# Reading a Lysine-Rich Surface: A Nanobody Tutorial

How does a binder hold a surface that is mostly lysine, with only a small greasy patch? That is the problem posed by this target, a GIY-YIG nuclease, from a family of enzymes that cut DNA. At the site, target residues K3, K24, K34 and K38 carry positive charge, Y27, V28 and I31 offer the greasy patch, and S35, Q32, Q36 and N25 are polar.

Every structure and binding effect described here is computed, not measured in a laboratory.

Target sequence: MTKIIGTYKIINKKTQKYYYGSSKNIYVRIIQHKSQLKNNKHHCVYLQNSYNKYGKDSFYYEIDKICNDIDDALKQEQYVIDNNKENLYNISKLTSGGDIITNHPNREQILRKIKESRN

The binder is a nanobody, numbered sequentially along its chain rather than by an antibody scheme.

Starting nanobody: EVQLQASGGGLVQPGGSLRLSCAASGITVSDYDTSWYRQAPGKQREVVATIFRSGIPAYQDSVEGRFTISRDMAKNTVYLQMNSLKPEDTAVYFCNADNPDDPDGDYWGQGTQVTVSS

The predicted pose of the binder on its target:
């Protein structure tokens, strides 16, 4: 099976801080993250800054949960973000308007696509 | 009918090069995220490279710097240029086109064999 729906982590080995995400295709999303971080174009400023500071070799990637559909993966992402605020790159210390998913527009675009496909 | 025709595989010595082609019909490649996957004997299929609709590429760590994914809009074709080939690159390679806006818009080509041996 080449496509896996679920959740994943991008973990800094040195600090144990992590980015938590969900995707309809985890492996493609992971290589997208790697490309964005390498090119200093990642939407999560905290993760990008940490990547620039600690370097590529300080980070590793793992699948957290395999899910049956994207709605379950989004629920799991929500749960982790609610319960791990101090260790997450996803949550900016700057005011973001209270949204618990990411502060980056790419997450919103993904959510809109899911809503459109359900209708 | 959507078709993805993968070609360009073959037998090559270590250090050699091959270019894989994925010619698409029934879709426009720029509307899709297009990926190359590979499957070695006894292993699961894994993504090797993706060119996103934006034109931005991404690569698996093991091939970055050696492989280049690109597309030719006039020929509606996606390429994987594979340089500095290693025996570990031996696999059947498949192309995939996925429309992130349409969960039913996910298409696969037939595989093309790449064999790297002395």
């Amino acid at each position: 099976m080449t496509k896996i729906i679920g959740t994943y982590k991008i973990i800094n080995k040195k600090t144990q801080k992590y980015y938590y995400g969900s995707s309809k295709n985890i492996y493609v999303r992971i290589i997208q993250h790697k490309s964005q971080l390498k090119n200093n174009k990642h939407h999560c400023v905290y993760l990008q800054n940490s990547y620039n500071k600690y370097g590529k070799d300080s980070f590793y990637y793992e699948i957290d949960k395999i899910c049956n559909d994207i709605d379950d993966a989004l629920k799991q992402e929500q749960y982790v973000i609610d319960n791990n605020k101090e260790n997450l790159y996803n949550i900016s210390k700057l005011t973001s308007g209270g949204d618990i998913i990411t502060n980056h527009p790419n997450r919103e675009q993904i959510l809109r696509k899911i809503k459109e496909s359900r209708n | 009918e959507v078709q993805l025709q993968a070609s360009g595989g073959g037998l090559v010595q270590p250090g050699g090069s091959l270019r894989l082609s994925c010619a698409a019909s029934g879709i426009t490649v720029s509307d899709y995220d297009t990926s190359w996957y590979r499957q070695a004997p006894g292993k699961q299929r894994e993504v090797v490279a993706t060119i996103f609709r934006s034109g931005i590429p991404a690569y698996q760590d093991s091939v970055e710097g050696r492989f280049t994914i690109s597309r030719d809009m006039a020929k509606n074709t996606v390429y994987l240029q594979m340089n500095s080939l290693k025996p570990e690159d031996t696999a059947v390679y498949f192309c995939n086109a996925d429309n992130p806006d349409d969960p039913d818009g996910d298409y696969w080509g037939q595989g093309t064999q790449v064999t790297v041996s002395s």

In its modelled pose, framework residue V47 and CDR2 residues T50, F52 and A58 meet the greasy patch. Framework residues D61 and E64 form salt bridges with target K34 and K38, while D98 and D106 in CDR3 both pair with target K3. Y37 and R45 rest against target T2.

## 1. I56->L + D98->W

I56, in CDR2, has no steady target contact. D98, in CDR3, forms a salt bridge with target K3. What happens if the first changes shape and the second trades its charge for a large aromatic ring?

Prediction: the mutant is computed to be strongly favorable, and both replacements carry forward. L56 now packs on target S35, and W98 covers K3, K24 and N25. The likely reason is that the broad ring reaches more of the surface than the small acid did, though the two effects are not separated.

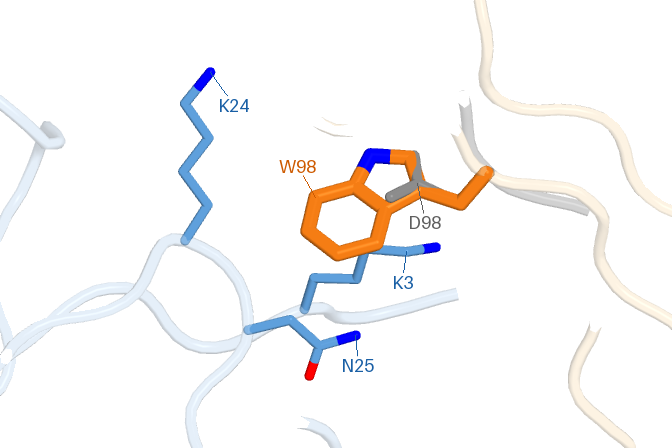
D98->W near target K3, K24 and N25, with the old side chain in gray, the new one in orange and target residues in blue. The close-ups each come from a single predicted structure, whose polar contacts are dashed; the text follows the consensus of the predictions, so the two can differ.

## 2. L56->P + P57->L

In the running best, L56 packs on target S35, and neighboring P57 makes a backbone hydrogen bond to the same residue. Can this stretch of CDR2 take its proline one position earlier?

Prediction: the mutant is far less likely to bind, by the model, so the running best stays. No reliable pose emerges, so new contacts cannot be read. Moving proline, with its restricted backbone, probably disturbs the loop.

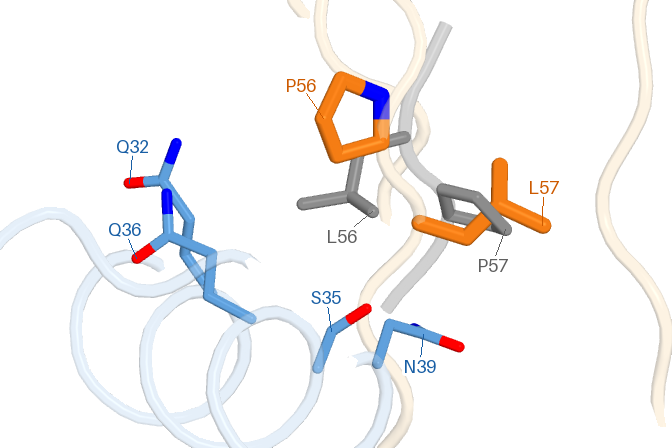
L56->P and P57->L laid onto the earlier pose, near target Q32, S35, Q36 and N39.

## 3. S54->N + D104->N

S54 in CDR2 and D104 in CDR3 have no steady contact with the target. Do replacements away from the contact surface matter?

Prediction: the pair is computed to be favorable, a plain gain, and both replacements join the running best. Yet neither asparagine gains a steady target contact, so the contacts do not explain the improvement.

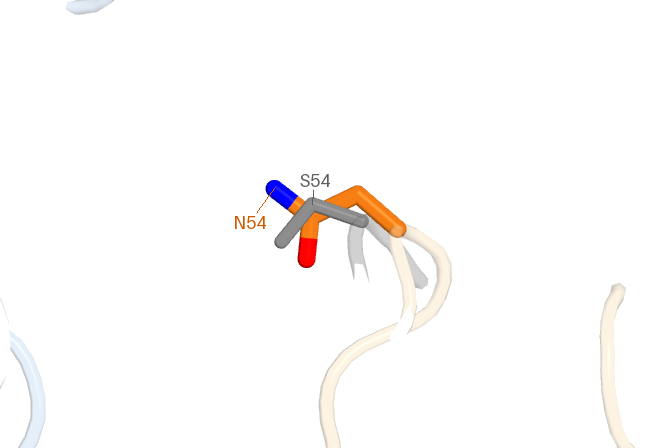
S54->N, with no target residue close enough to be drawn.

## 4. A58->I + P100->Y

A58, in CDR2, packs on target I31. P100, in CDR3, makes a backbone hydrogen bond to target K24. Would more bulk at both places add useful contact?

Prediction: this is computed to be strongly unfavorable, and the running best is unchanged. The model gives no trustworthy pose. Isoleucine may be too large for alanine's place, but the tyrosine could equally be at fault.

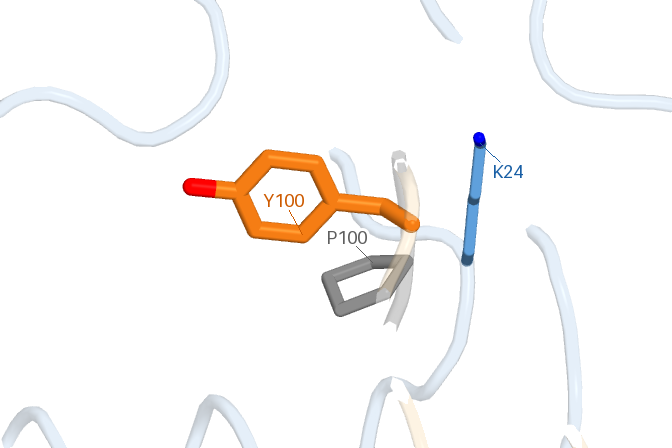
P100->Y laid onto the earlier pose, near target K24.

## 5. F52->L + Y59->I

F52, in CDR2, packs on target V28 and Q32, while Y59 in the same loop only grazes I31. Can aliphatic side chains stand in for two aromatic ones?

Prediction: by the model, the mutant is much less likely to bind, and neither replacement is kept. The pose is too uncertain to show new contacts. Loss of aromatic surface is a plausible cause, shared between the two positions.

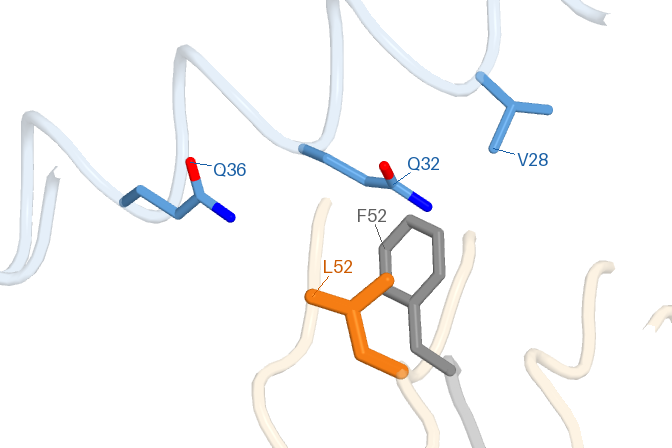
F52->L near target V28, Q32 and Q36.

## 6. P57->L + P103->E

P57 uses its backbone to hydrogen-bond target S35. P103, in CDR3, has no steady target contact. What if the first becomes greasy and flexible, and the second acidic?

Prediction: the mutant is more likely to bind, by the model, a plain gain, and both replacements carry forward. L57 keeps the backbone bond, which does not depend on its side chain, and L56 packs on S35, while T50 loses its contact with V28. E103 touches nothing steadily, so the cause stays open.

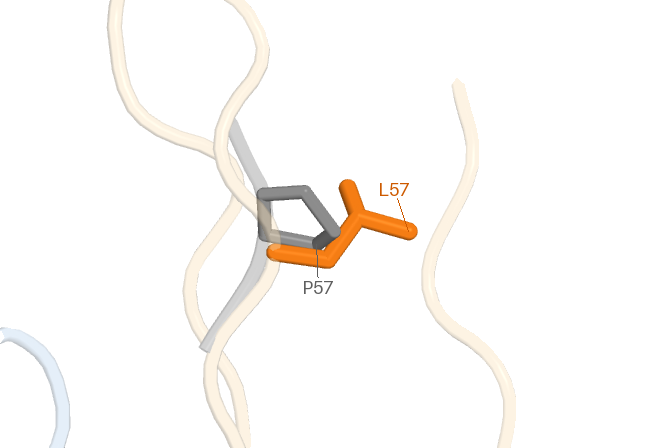
P57->L, with no target residue close enough to be drawn.

## 7. L57->I + Y59->V

L57 holds target S35 through its backbone, and Y59 lightly touches I31. Does it matter if both become branched aliphatic residues?

Prediction: the change is computed to be unfavorable, though not drastically, and the running best stands. I57 keeps the backbone bond and V59 keeps the light touch. These contacts leave the loss unexplained.

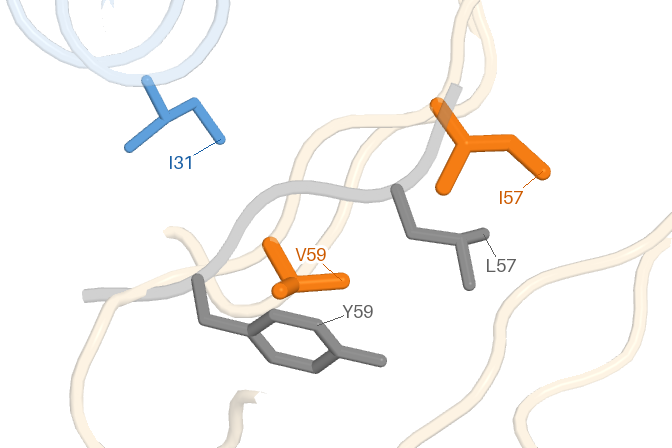
L57->I and Y59->V near target I31.

## 8. L56->F + W98->D

L56 packs on target S35 and Q36; W98 covers K3, K24 and N25. Could a larger ring at 56 make up for restoring the acid at 98?

Prediction: the mutant is computed to be strongly unfavorable and is set aside. F56 does reach Q32 as well as S35 and Q36, and D98 regains its salt bridge with K3. But the pose shifts, and Y37, R45 and L57 lose their contacts. One charge pair probably does not replace the tryptophan's broad coverage.

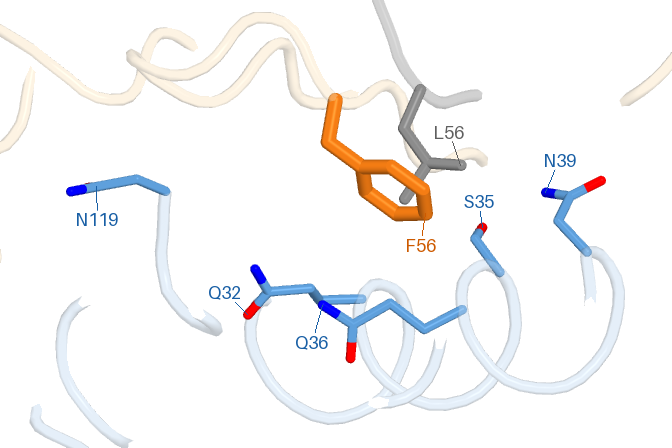
L56->F near target Q32, S35, Q36, N39 and N119.

## 9. L57->G + N96->S

L57 makes its backbone bond to target S35, and N96, in CDR3, hydrogen-bonds K3. How much do these two side chains contribute?

Prediction: the mutant is far less likely to bind, by the model, and the running best remains. G57 keeps the backbone bond, but S96 loses the bond to K3 and L56 loses its packing on S35; T50 regains V28. Serine's shorter side chain may fall short of K3, though glycine's part is not isolated.

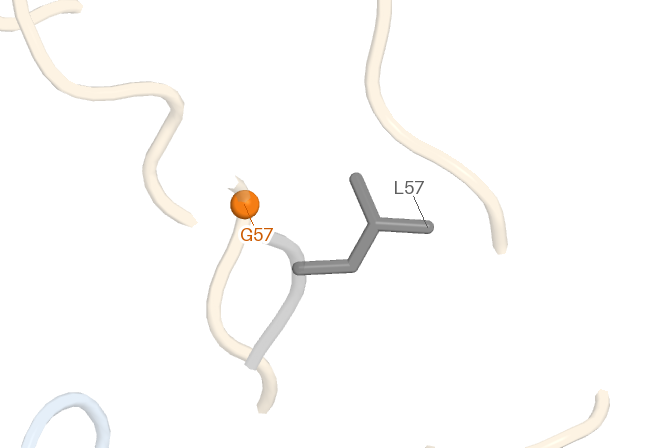
L57->G, with no target residue close enough to be drawn.

## 10. F52->I + Y59->H

F52 packs on target V28 and Q32, and Y59 grazes I31. Will a branched aliphatic residue and a more polar ring serve instead?

Prediction: this pair is computed to be strongly unfavorable, so neither replacement is adopted. I52 keeps Q32 but loses V28, H59 still only grazes I31, and L56 lets go of S35, though T50 gains I31. The smaller, non-aromatic side chain at 52 likely covers less of the patch.

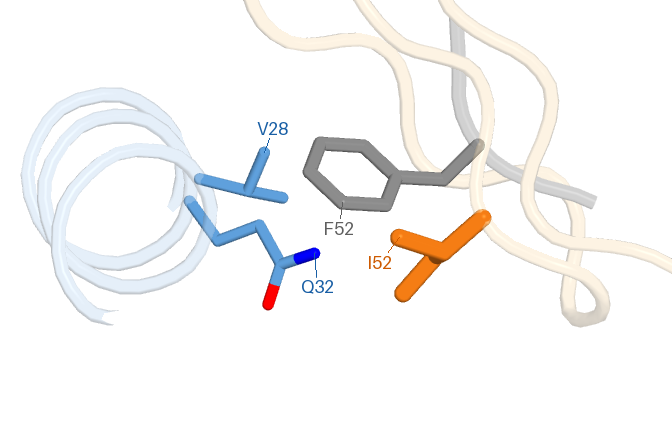
F52->I near target V28 and Q32.

## 11. F52->L + Y59->F

The same two positions again: F52 on target V28 and Q32, Y59 lightly on I31. This time 59 stays aromatic and loses only its hydroxyl. Is that enough?

Prediction: by the model, binding is much less likely, and the running best is unchanged. No dependable pose is available. Keeping a ring at 59 does not rescue the pair, which fits a need for the aromatic ring at 52.

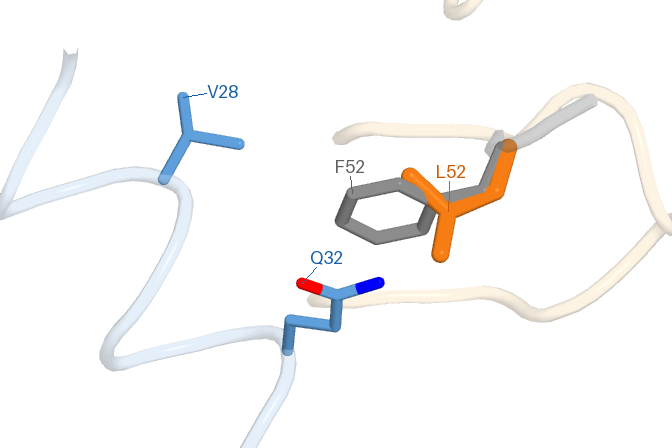
F52->L laid onto the earlier pose, near target V28 and Q32.

## 12. F52->Y + P100->W

F52 packs on target V28 and Q32; P100 bonds to K24 through its backbone. What if 52 keeps its ring but gains a hydroxyl, while 100 becomes a large aromatic?

Prediction: the mutant is computed to be strongly unfavorable and goes no further. Its contacts cannot be read with confidence. The added polar group may suit the greasy contact poorly, but the loss of proline is an equally good suspect.

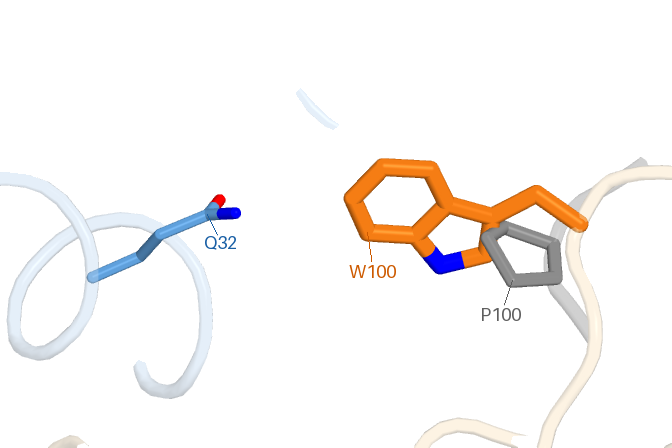
P100->W laid onto the earlier pose, near target Q32.

## 13. S35->G + Y59->P

The binder's own S35, in CDR1, lightly touches target V28, and Y59 lightly touches I31. Are such marginal contacts expendable?

Prediction: the mutant is far less likely to bind, by the model, and the running best stays. The pose is unreliable. Glycine loosens a backbone and proline restricts one, so the harm may come from loop shape rather than lost contact.

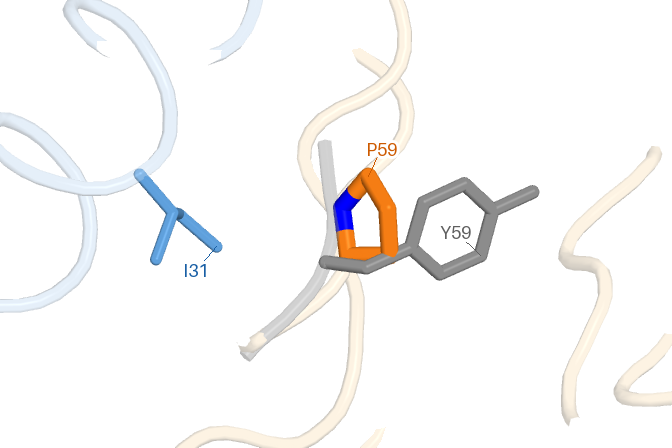
Y59->P laid onto the earlier pose, near target I31.

## 14. L56->I + W98->D

L56 packs on target S35 and Q36, and W98 on K3, K24 and N25. What follows if both return to the starting design's residues?

Prediction: this is computed to be strongly unfavorable; neither reversal is kept. I56 only brushes S35, and D98 recovers the K3 salt bridge without the wider packing. The loss of that aromatic coverage is a likely contributor.

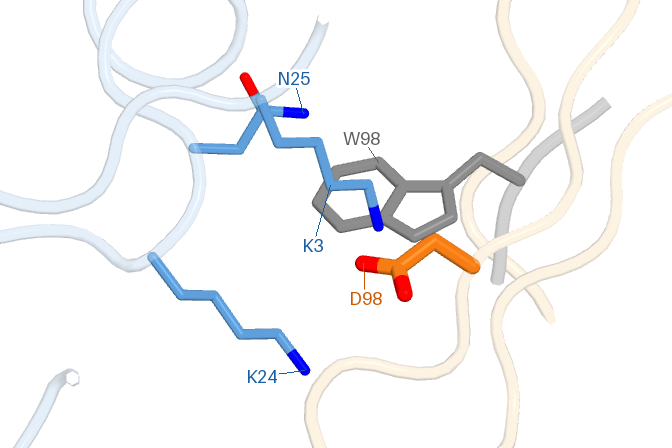
W98->D near target K3, K24 and N25.

## 15. L57->R + A58->V

L57 makes a backbone bond to target S35, and A58 packs on I31. Can this stretch take a positive charge beside a slightly larger side chain?

Prediction: by the model, the mutant is much less likely to bind, and the running best holds. No clear pose results. Arginine's charge is a poor match for a lysine-rich surface, but valine's extra bulk may matter too.

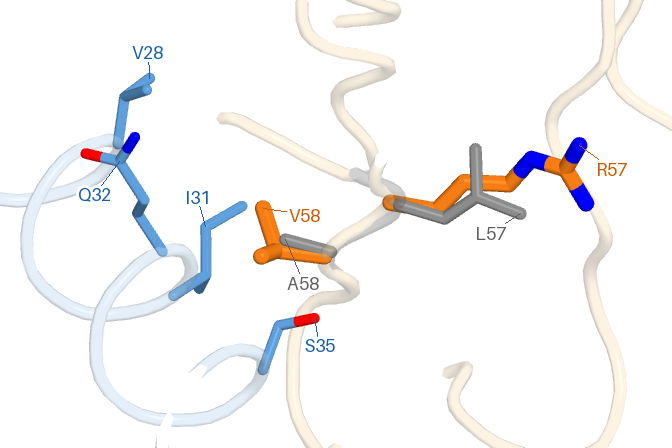
L57->R and A58->V laid onto the earlier pose, near target V28, I31, Q32 and S35.

## 16. A58->L + W98->E

A58 packs on target I31, and W98 covers K3, K24 and N25. Might glutamate, a longer acid than aspartate, work at 98 if 58 also grows?

Prediction: the pair is computed to be strongly unfavorable and is not carried forward. The pose is too doubtful to interpret. The mutant gives up the aromatic ring and adds bulk at 58, and either could be responsible.

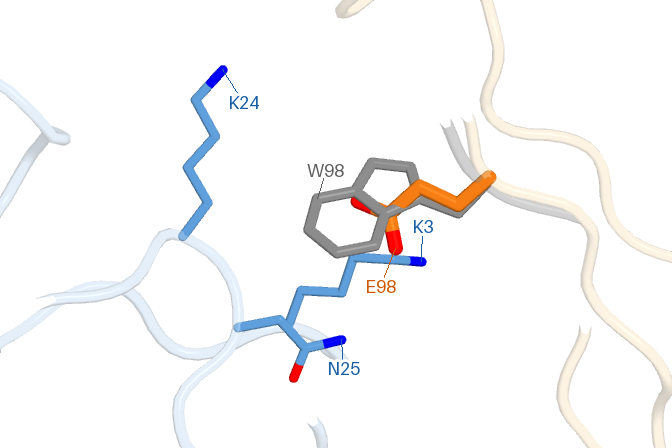
W98->E laid onto the earlier pose, near target K3, K24 and N25.

## 17. L56->I + P100->F

L56 packs on target S35 and Q36, and P100 bonds to K24 through its backbone. Does phenylalanine fit at 100 when 56 changes only its branching?

Prediction: the mutant is far less likely to bind, by the model, leaving the running best in place. Again, contacts cannot be trusted. Losing proline's restricted backbone may unsettle CDR3, though position 56 also changes.

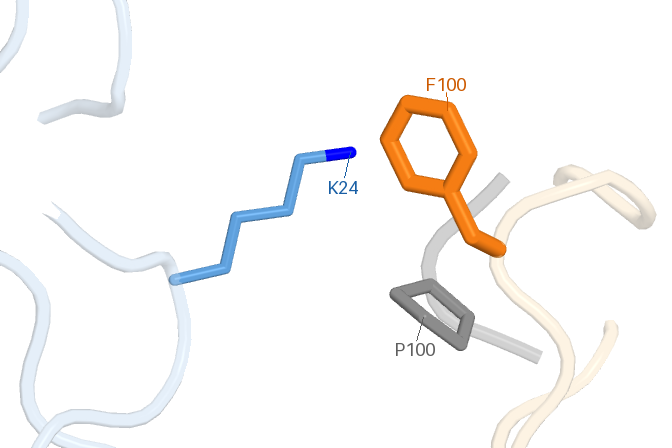
P100->F laid onto the earlier pose, near target K24.

## 18. A58->L + P100->D

A58 packs on target I31, and P100 makes its backbone bond to K24. Could an acid at 100 appeal to the nearby lysine?

Prediction: the change is computed to be strongly unfavorable, and the running best is kept. No firm pose appears. The added negative charge does not compensate for whatever is lost, whether proline's restraint, alanine's small size or both.

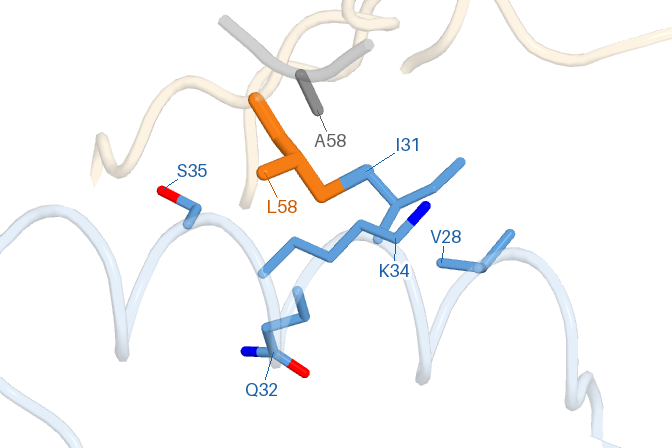
A58->L near target V28, I31, Q32, K34 and S35.

## The best design

The best design overall is the mutant from trial 6. It carries I56->L, D98->W, S54->N, D104->N, P57->L and P103->E, and is predicted to be far better than the start.

Final nanobody: EVQLQASGGGLVQPGGSLRLSCAASGITVSDYDTSWYRQAPGKQREVVATIFRNGLLAYQDSVEGRFTISRDMAKNTVYLQMNSLKPEDTAVYFCNAWNPDDENGDYWGQGTQVTVSS

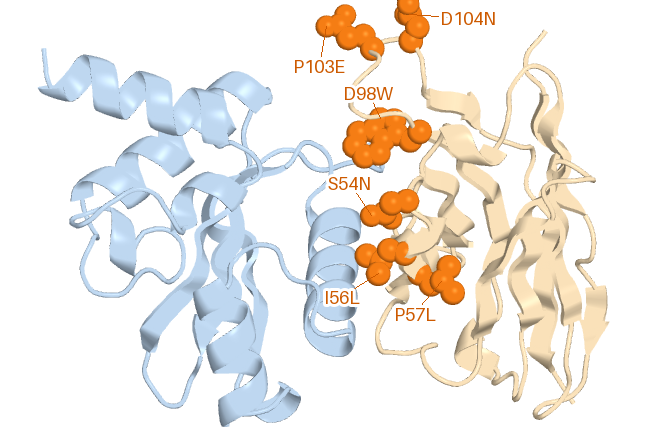
The whole final complex, with the target in pale blue, the binder in pale orange and the side chains that differ from the start as orange spheres.

## What this target wants from a binder

The predictions favor a broad aromatic side chain at binder position 98, lying over target K3, K24 and N25. Aspartate or glutamate there always accompanies a large loss, though always with a second replacement. Position 52 favors phenylalanine, both aromatic and nonpolar, against V28 and Q32; leucine, isoleucine and tyrosine all appear in poor pairs.

Position 58 favors small alanine beside I31, and position 100 favors proline, whose backbone bonds to K24. Every larger residue tried at 58, and every substitute tried at 100, comes with a large predicted loss, but never alone. Leucine suits 56 beside S35 and Q36, and leucine at 57 accompanies a gain while its backbone holds S35. N96 appears useful for its bond to K3, and Y59 is best left alone, though its own effect is never isolated.

Acids still have a place: D61, E64 and D106 pair with K34, K38 and K3. What to avoid, on these predictions, is giving up the ring at 98 for another acid, crowding position 58, or disturbing the prolines and neighbors that shape the loops. The gains that came with N54, N104 and E103 remain unexplained by contacts, so they are observations to test rather than rules.